Designing a minibinder against Mycoplasma ribosome-binding factor A

The binder covered two neighbouring surfaces of Mycoplasma ribosome-binding factor A: a patch of strands bearing charged and polar side chains, and a helix near the end of the chain, with a hydrophobic face bordered by charges. The structures and all effects on binding came from computation, not measurement.

Target sequence: MSTVTHQKKEKMFLRAVSQIISEEIKNVNVSYSTVTDVKLSRDGSHLNVYLTFESSKERSLESLQKARGFIRTQLSKRVSLRKVPEIHLKHDSSMETGKRIDEILENIKNNEK

Starting binder, 70 residues: SVNLSIEQERILDMLFERFKKRFGIKIPISEEEIDKYGEKLLEGLKKEFDEFKNMTVEEMKEVMRETFNN

Structure prediction before any mutation:
């Protein structure tokens, strides 16, 4: 779980990474992408970036993965933190995750009867 | 405090929010509720998510205490 200060860092990273990625998608054949969420590890060393794409999500994500080093470098220039996290780009699967969680809870609830 | 990966934290945030609503969990959570649900929740997580295959029941209970007793 995250603290208020941790959450403020996550919001800062969300804004910065969203700007960097929007500038980078001018590269050929990357579908328009939206950063939907970020999660920062508790020690601040890893940042998961969750994205959706209008089309060609696998190809677009692969292309952005090749740009992770560039994204991290741009992030270091835009934030005044001593430690810039390692960047992990992921497709946002929150709908599928929520469905699987609902099944877990439904099974537990049904077994209480 | 339990060391959780980023993905574990994201999944647990979603699980606990929905668990609280569906099961009417009040803060602070009782030890009786933790003992009743902790192992069952972890068993479900392990079945659905590889990220939890190495988590212990005691770790799960501690995460529940941290989440529902602030």
């Amino acid at each position: 779980m995250s603290t208020v200060t941790h959450q403020k860092k996550e919001k800062m990273f969300l804004r910065a990474v969203s700007q960097i990625i929007s500038e980078e998608i001018k590269n050929v054949n990357v579908s328009y992408s939206t950063v939907t969420d970020v999660k920062l590890s508790r020690d601040g060393s890893h940042l998961n970036v969750y994205l959706t794409f209008e089309s060609s999500k696998e190809r677009s994500l692969e292309s952005l993965q090749k740009a992770r080093g560039f994204i991290r470098t741009q992030l270091s220039k835009r934030v005044s933190l001593r430690k810039v996290p390692e960047i992990h780009l992921k497709h946002d699967s929150s709908m599928e995750t929520g469905k699987r969680i609902d099944e877990i809870l439904e099974n537990i609830k049904n077994n209480e009867k | 405090s339990v060391n959780l990966s980023i993905e574990q934290e994201r999944i647990l945030d979603m699980l606990f929010e929905r668990f609280k609503k569906r099961f009417g969990i009040k803060i602070p959570i009782s030890e009786e509720e933790i003992d009743k649900y902790g192992e069952k929740l972890l068993e479900g997580l392990k079945k659905e998510f590889d990220e939890f295959k190495n988590m212990t029941v005691e770790e799960m209970k501690e995460v529940m205490r941290e989440t529902f007793n602030n």

The binder's first helix ran across the strands and along the target helix, which its second helix also met. Each variant was made from the best design so far and compared with it.

The first variant combined Leu15Ile, in the binder's first helix, with Lys36Arg, in its second. Leu15 had rested on the target's Ile101 and Leu105, and Lys36 had formed a salt bridge with its Glu112. Adding these replacements was predicted to make little difference to binding, and neither was kept. Ile15 additionally reached target Ile104, while Arg36 only grazed Glu112. Either the changes offset each other or neither mattered much.

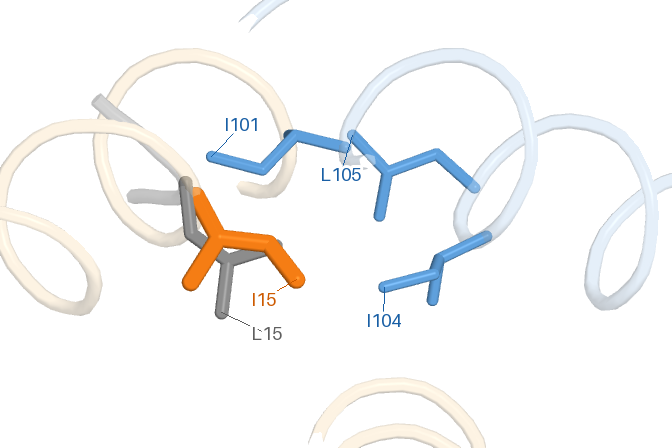
Leu15Ile beside target Ile101, Ile104 and Leu105, with the old side chain gray, the new one orange and target residues blue. Throughout, dashed lines are the polar contacts of just the one model drawn; the text goes by what most predictions agree on, which may be fewer bonds.

Asp13Glu and Phe16Ala came next, both in the first helix. Both old residues had touched target Met1, and Asp13 had also paired with target Lys39. All told, the variant was predicted to bind about as well, and it was set aside. Glu13 preserved the salt bridge, but neither new residue held Met1, suggesting that this contact contributed little.

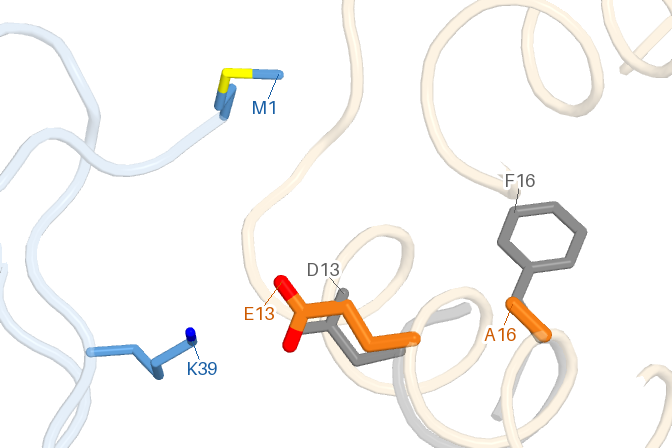
Asp13Glu and Phe16Ala with target Met1 and Lys39.

Phe23Asp replaced a first-helix ring that had lain against the target's Leu105, Ile108 and Lys109. With the aspartate, modelled binding held roughly steady, and Phe23 stayed. Asp23 made no lasting contact, so the ring appeared dispensable despite the surface it covered.

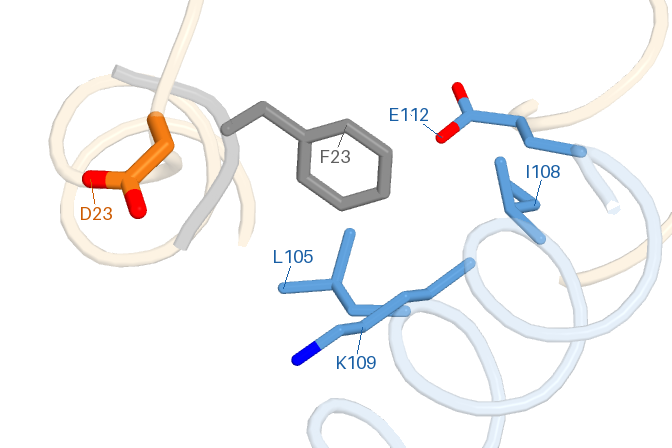
Phe23Asp with target Leu105, Ile108, Lys109 and Glu112.

Ile6Leu and Arg10Lys changed the part of the first helix facing the strands. Ile6 had touched target Lys39, Ser41, His46 and Asn48, while Arg10 had formed salt bridges with Asp37 and Asp92 and leaned on Tyr50. Adding the pair was predicted to tighten binding, and this became the best design so far. Leu6 kept its neighbours except His46. Lys10 gave up Asp92, retained Asp37 and Tyr50, and lay against Lys39, while binder Glu7 settled onto Tyr50. The fit against the strands may have improved, but neither replacement could be credited alone.

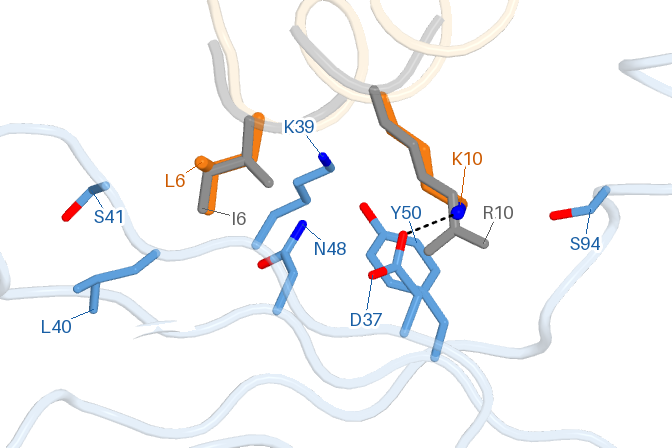
Ile6Leu and Arg10Lys among target Asp37, Lys39, Ser41, Asn48 and Tyr50.

Phe16Leu altered a binder residue that by now had no stable contact with the target. The variant was expected to bind much as before and was not retained. Leu16 made no stable contact either, consistent with a position outside the working interface.

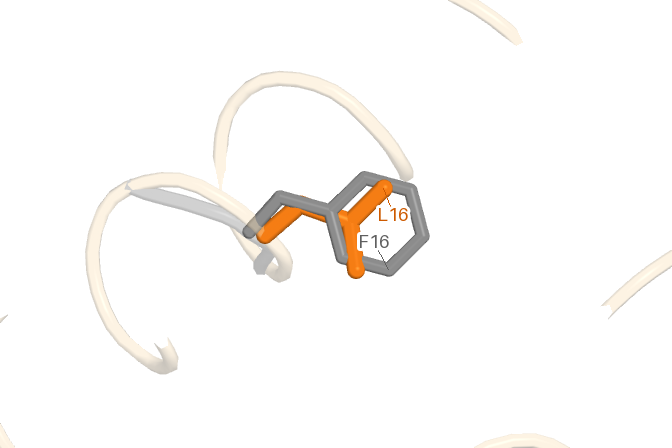
Phe16Leu, with no target residue near enough to be drawn.

Lys10Glu reversed the charge of the binder residue that paired with target Asp37 and lay against Lys39 and Tyr50. With this replacement, predicted binding weakened, so Lys10 stayed. Glu10 hydrogen-bonded to Tyr50, but the Asp37 salt bridge was gone, and binder Glu7 and Asp13 lost their holds on target Tyr50 and Lys39, respectively. An acid near Asp37 probably unsettled the whole polar network.

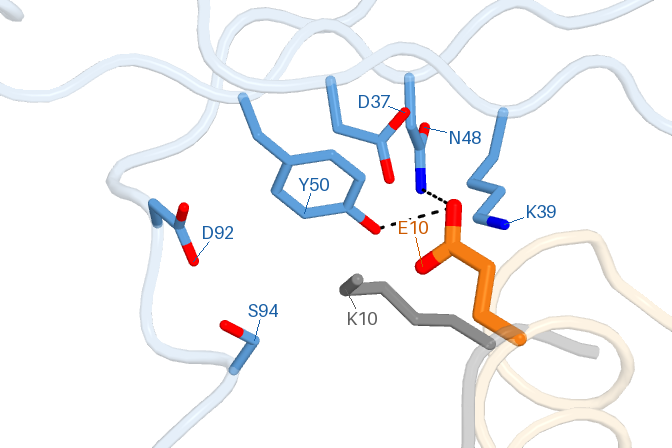
Lys10Glu with target Asp37, Lys39, Tyr50 and Asp92.

Lys10Asn was then combined with Phe49Ile. Lys10 had supplied the salt bridge to target Asp37, and Phe49, in a loop after the second helix, had covered target Thr97, Arg100 and Ile101. Adding both was predicted to make binding far weaker, and they were dropped. The binder could not be placed reliably, so no new contacts could be read. Losing the positive charge was a plausible cause, though Ile49 may have contributed.

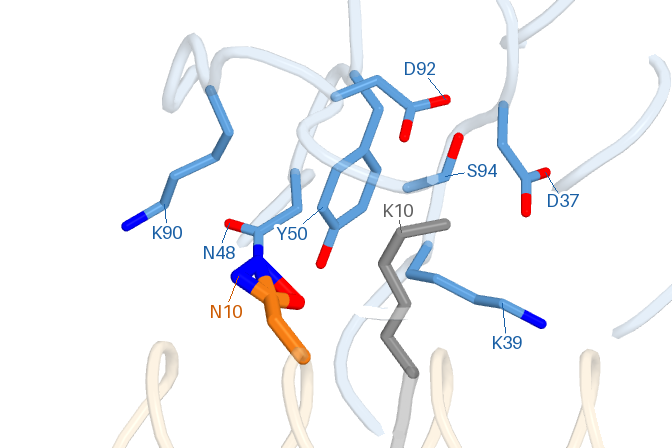
Lys10Asn with target Asp37, Lys39, Tyr50 and Asp92.

Glu7Trp and Tyr37His altered opposite ends of the interface. Binder Glu7 had hydrogen-bonded to target Tyr50, while binder Tyr37, in the second helix, had touched Ile108 and hydrogen-bonded to Glu112. Overall, the variant bound more weakly in the prediction and was discarded. Trp7 lay on Tyr50 without the hydrogen bond. His37 still bonded to Glu112 but left Ile108, and binder Lys36 lost its salt bridge. Losses at either end could have been responsible.

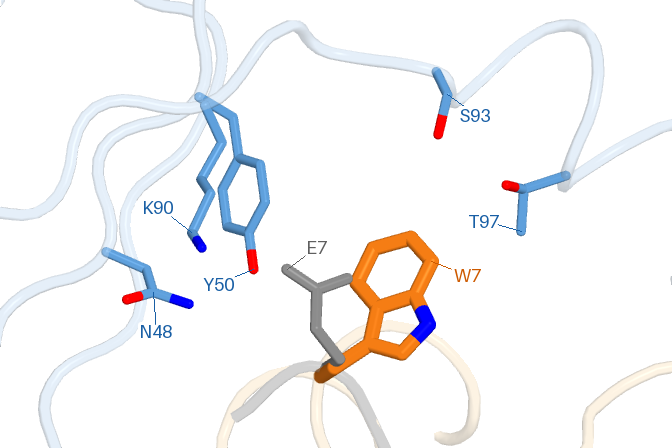
Glu7Trp with target Asn48, Tyr50 and Lys90.

Phe49Tyr added a hydroxyl to the binder's loop residue over target Thr97, Arg100 and Ile101. With tyrosine there, computed binding hardly moved, and the replacement was not kept. Tyr49 touched only Arg100, which suggested that the other contacts of this ring were expendable.

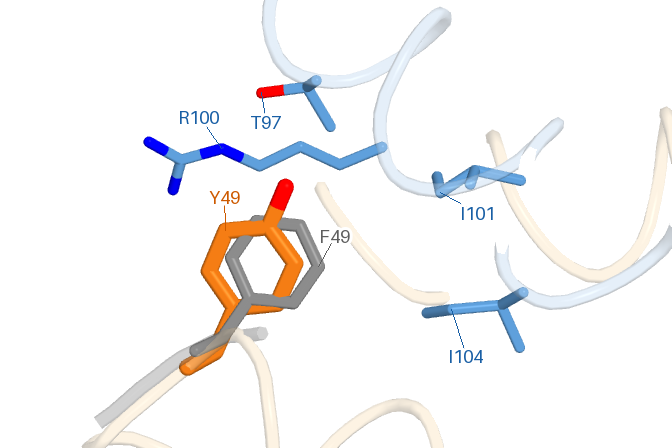
Phe49Tyr with target Thr97, Arg100, Ile101 and Ile104.

Phe23Leu was paired with Leu45Glu. Phe23 had touched the target's Leu105, Ile108 and Lys109, whereas Leu45, in the second helix, had only brushed its Ile104. Adding these was expected to weaken binding greatly, and both were rejected. No dependable binding pose emerged. Since position 23 had tolerated even aspartate, suspicion fell on Glu45, whose charge might have disturbed the binder's own packing or the hydrophobic edge of the interface.

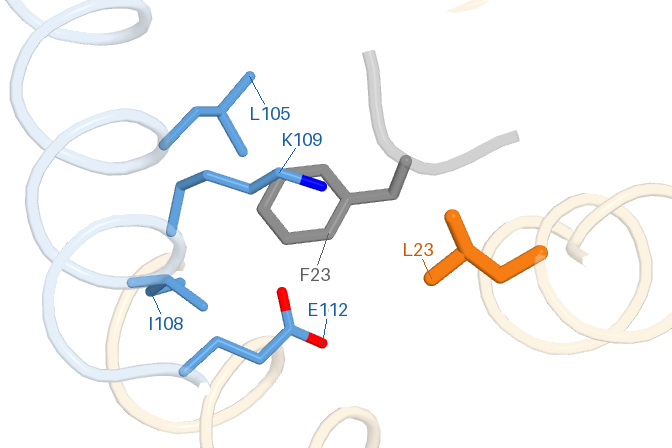
Phe23Leu, with the variant laid onto the earlier design's pose, near target Leu105, Ile108, Lys109 and Glu112.

Asp13Met removed the binder acid that paired with target Lys39. Taken as a whole, the variant was predicted to bind more weakly, so Asp13 remained. Met13 scarcely reached Lys39, and binder Lys10 lost its contact with that residue too. Together with the earlier tolerance of glutamate, this implied that the negative charge mattered more than side-chain length.

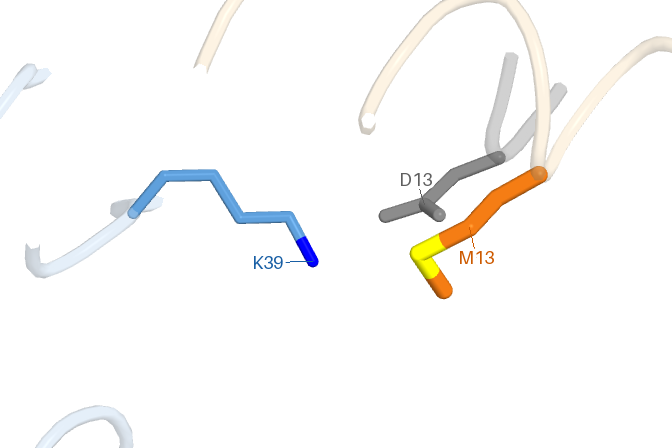
Asp13Met beside target Lys39.

Arg18Phe and Glu48Gln each removed a charge facing the target helix. Arg18, in the first helix, had paired with target Asp102 and hydrogen-bonded to the backbone of Gly98. Glu48, in the second, had touched Arg100 and Ile104, close to the like-charged Glu103. With both replacements, predicted binding fell sharply, and neither was kept. The model found no convincing placement for the binder. Phenylalanine could make neither of the arginine's polar bonds, a possible cause that this pair did not isolate.

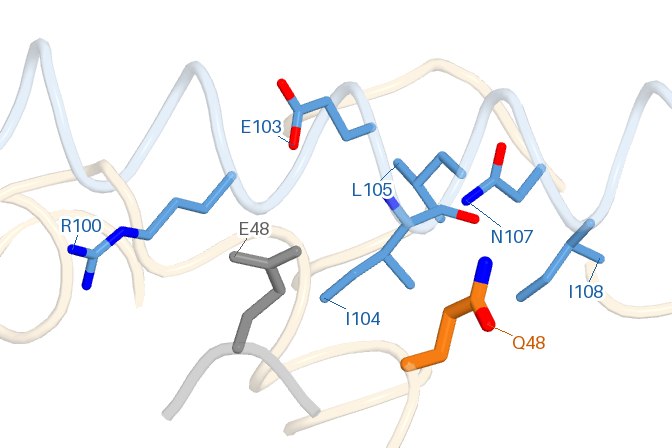
Glu48Gln, with the variant laid onto the earlier design's pose, near target Arg100, Glu103 and Ile104.

Glu7Asp shortened the binder acid that rested on and hydrogen-bonded to target Tyr50. Adding it was predicted to make binding tighter, and the variant became the best design so far. Asp7 kept the hydrogen bond, added one to target Asn48 and formed a salt bridge with Lys90. The shorter side chain apparently held its carboxylate where these polar groups could all reach it.

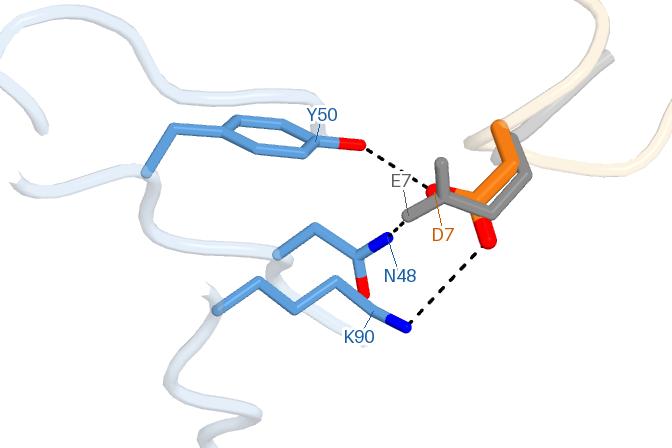
Glu7Asp with target Asn48, Tyr50 and Lys90.

Leu15Met and Phe19Ile changed first-helix residues that had both touched target Leu105, with Leu15 also touching Ile101. All told, the variant's modelled binding was about the same, and it was left behind. Met15 kept only Ile101, while Ile19 still met Leu105. This hydrophobic face seemed to accept several nonpolar shapes.

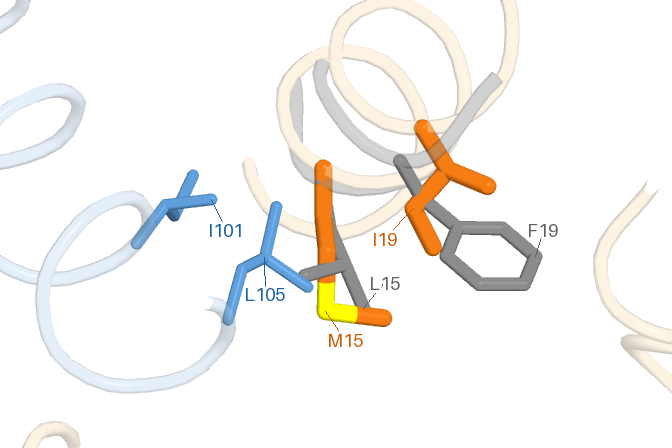
Leu15Met and Phe19Ile against target Ile101 and Leu105.

Arg22Lys came with Phe49Gln. Arg22, in the first helix, had hydrogen-bonded to the backbone of target Asp102 and touched Leu105 and Glu106, while Phe49 had covered Thr97, Arg100 and Ile101. With this pair, predicted binding improved, giving a new best design so far. Lys22 stayed on Leu105, formed a salt bridge with Glu106 and made a backbone hydrogen bond with Lys109. Gln49 only skimmed Thr97, which binder Ile11 now touched. The lysine's new bonds offered a plausible explanation, but the two replacements were not tested separately.

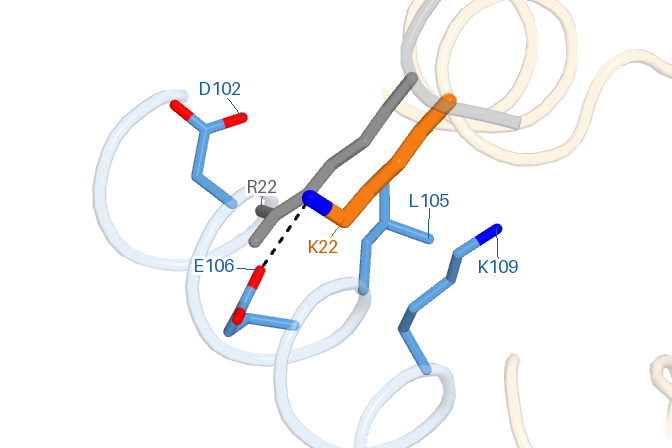
Arg22Lys with target Asp102, Leu105, Glu106 and Lys109.

Lys10Pro and Gly44Met followed. Binder Lys10 still held target Asp37, Lys39 and Tyr50, while Gly44, in the second helix, had only slight contact with Ile104. Adding the two was predicted to make binding much weaker, and both were dropped. Met44 reached target Ile104, Asn107 and Ile108, but Pro10 lost the salt bridge and binder Asp7 lost its hydrogen bond to Tyr50. Proline lacks a charge and tends to distort helices, so it probably outweighed any benefit from the methionine.

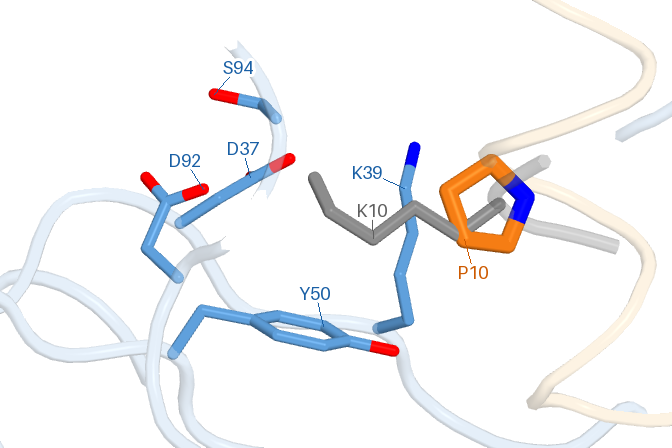
Lys10Pro with target Asp37, Lys39, Tyr50 and Asp92.

Lys10Asp placed a short acid where the binder's lysine had paired with target Asp37. The variant was predicted to bind far more weakly, and Lys10 was retained. Asp10 hydrogen-bonded to target Tyr50, while binder Asp7 lost its own bond to that residue. Repulsion from Asp37 may have added to the damage, but the missing positive charge was common to every unfavorable variant at this position.

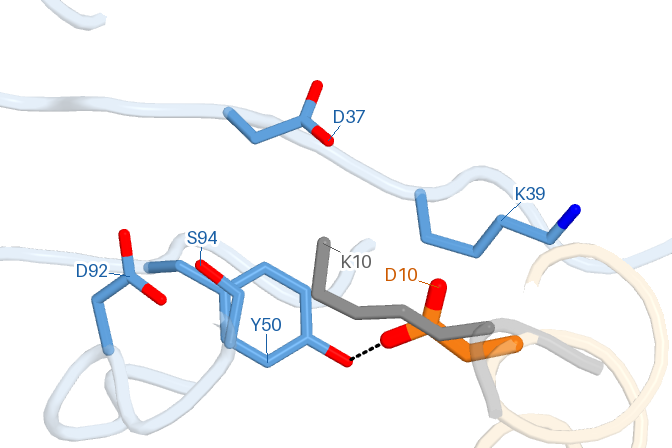
Lys10Asp with target Asp37, Lys39, Tyr50 and Asp92.

Leu15Phe enlarged the binder residue on target Ile101 and Leu105. With phenylalanine, computed binding remained about level, and Leu15 stayed. Phe15 also reached target Ile104, as isoleucine had, and again the extra contact brought no evident gain.

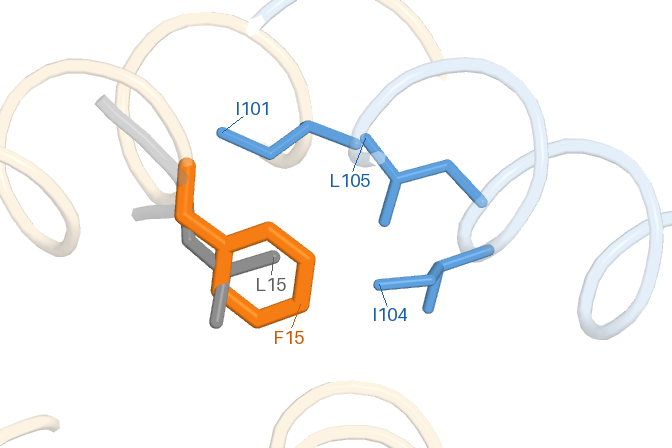
Leu15Phe against target Ile101, Ile104 and Leu105.

Phe23Ile was combined with Glu48Gln. Phe23 had spanned target Leu105, Ile108, Lys109 and Glu112, and Glu48 had formed a salt bridge with Arg100 near Glu103. Adding both was expected to leave binding essentially unchanged, and neither was adopted. Ile23 hardly touched Lys109, while Gln48 lay on Arg100 and Ile104 and hydrogen-bonded to Glu103, perhaps trading the salt bridge for relief from repulsion. That tolerance made Arg18Phe the likelier cause of the earlier steep predicted loss, although the surrounding design had since changed.

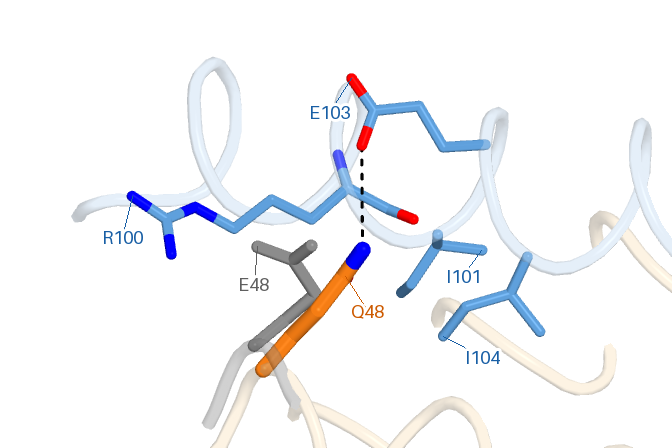
Glu48Gln with target Arg100, Ile101, Glu103 and Ile104.

The best design overall carried Ile6Leu, Glu7Asp, Arg10Lys, Arg22Lys and Phe49Gln. It was predicted to bind far better than the starting binder, and its interface was modelled with confidence.

Final binder: SVNLSLDQEKILDMLFERFKKKFGIKIPISEEEIDKYGEKLLEGLKKEQDEFKNMTVEEMKEVMRETFNN

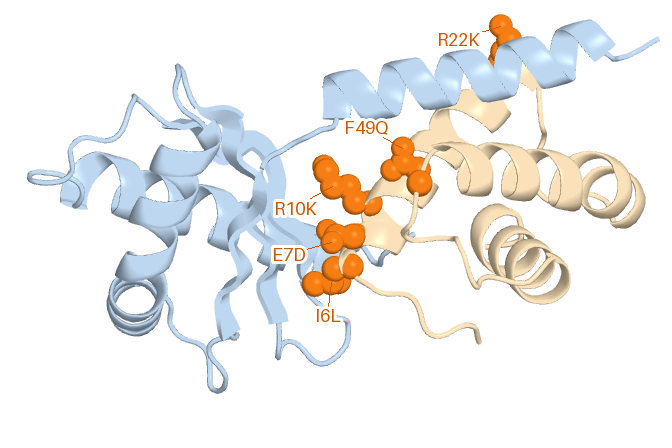
The final complex, with the target pale blue, the binder pale orange and side chains that differ from the start shown as orange spheres.

On the target's strands, the predictions favored a precise arrangement of charges: lysine at binder position 10 for Asp37, an acid at 13 for Lys39, and aspartate at 7 for Asn48, Tyr50 and Lys90, with leucine at 6 packed alongside. Along the target helix, they favored nonpolar residues at binder positions 14, 15 and 19 over Ile101 and Leu105, flanked by arginine at 18 for Asp102 and lysine at 22 for Glu106. Binder Tyr37, Lys40 and Leu41 covered target Ile108. Of these helix contacts, those from 14, 40 and 41 went untested, and those from 18, 22 and 37 were probed only in pairs.

Binder positions 16, 23, 48 and 49 tolerated some changes, and extra bulk at 15 offered no predicted benefit. The predictions argued most clearly against losing the positive charge at 10 or the acid at 13 and, less certainly, against an aromatic ring at 18 or an acid at 45.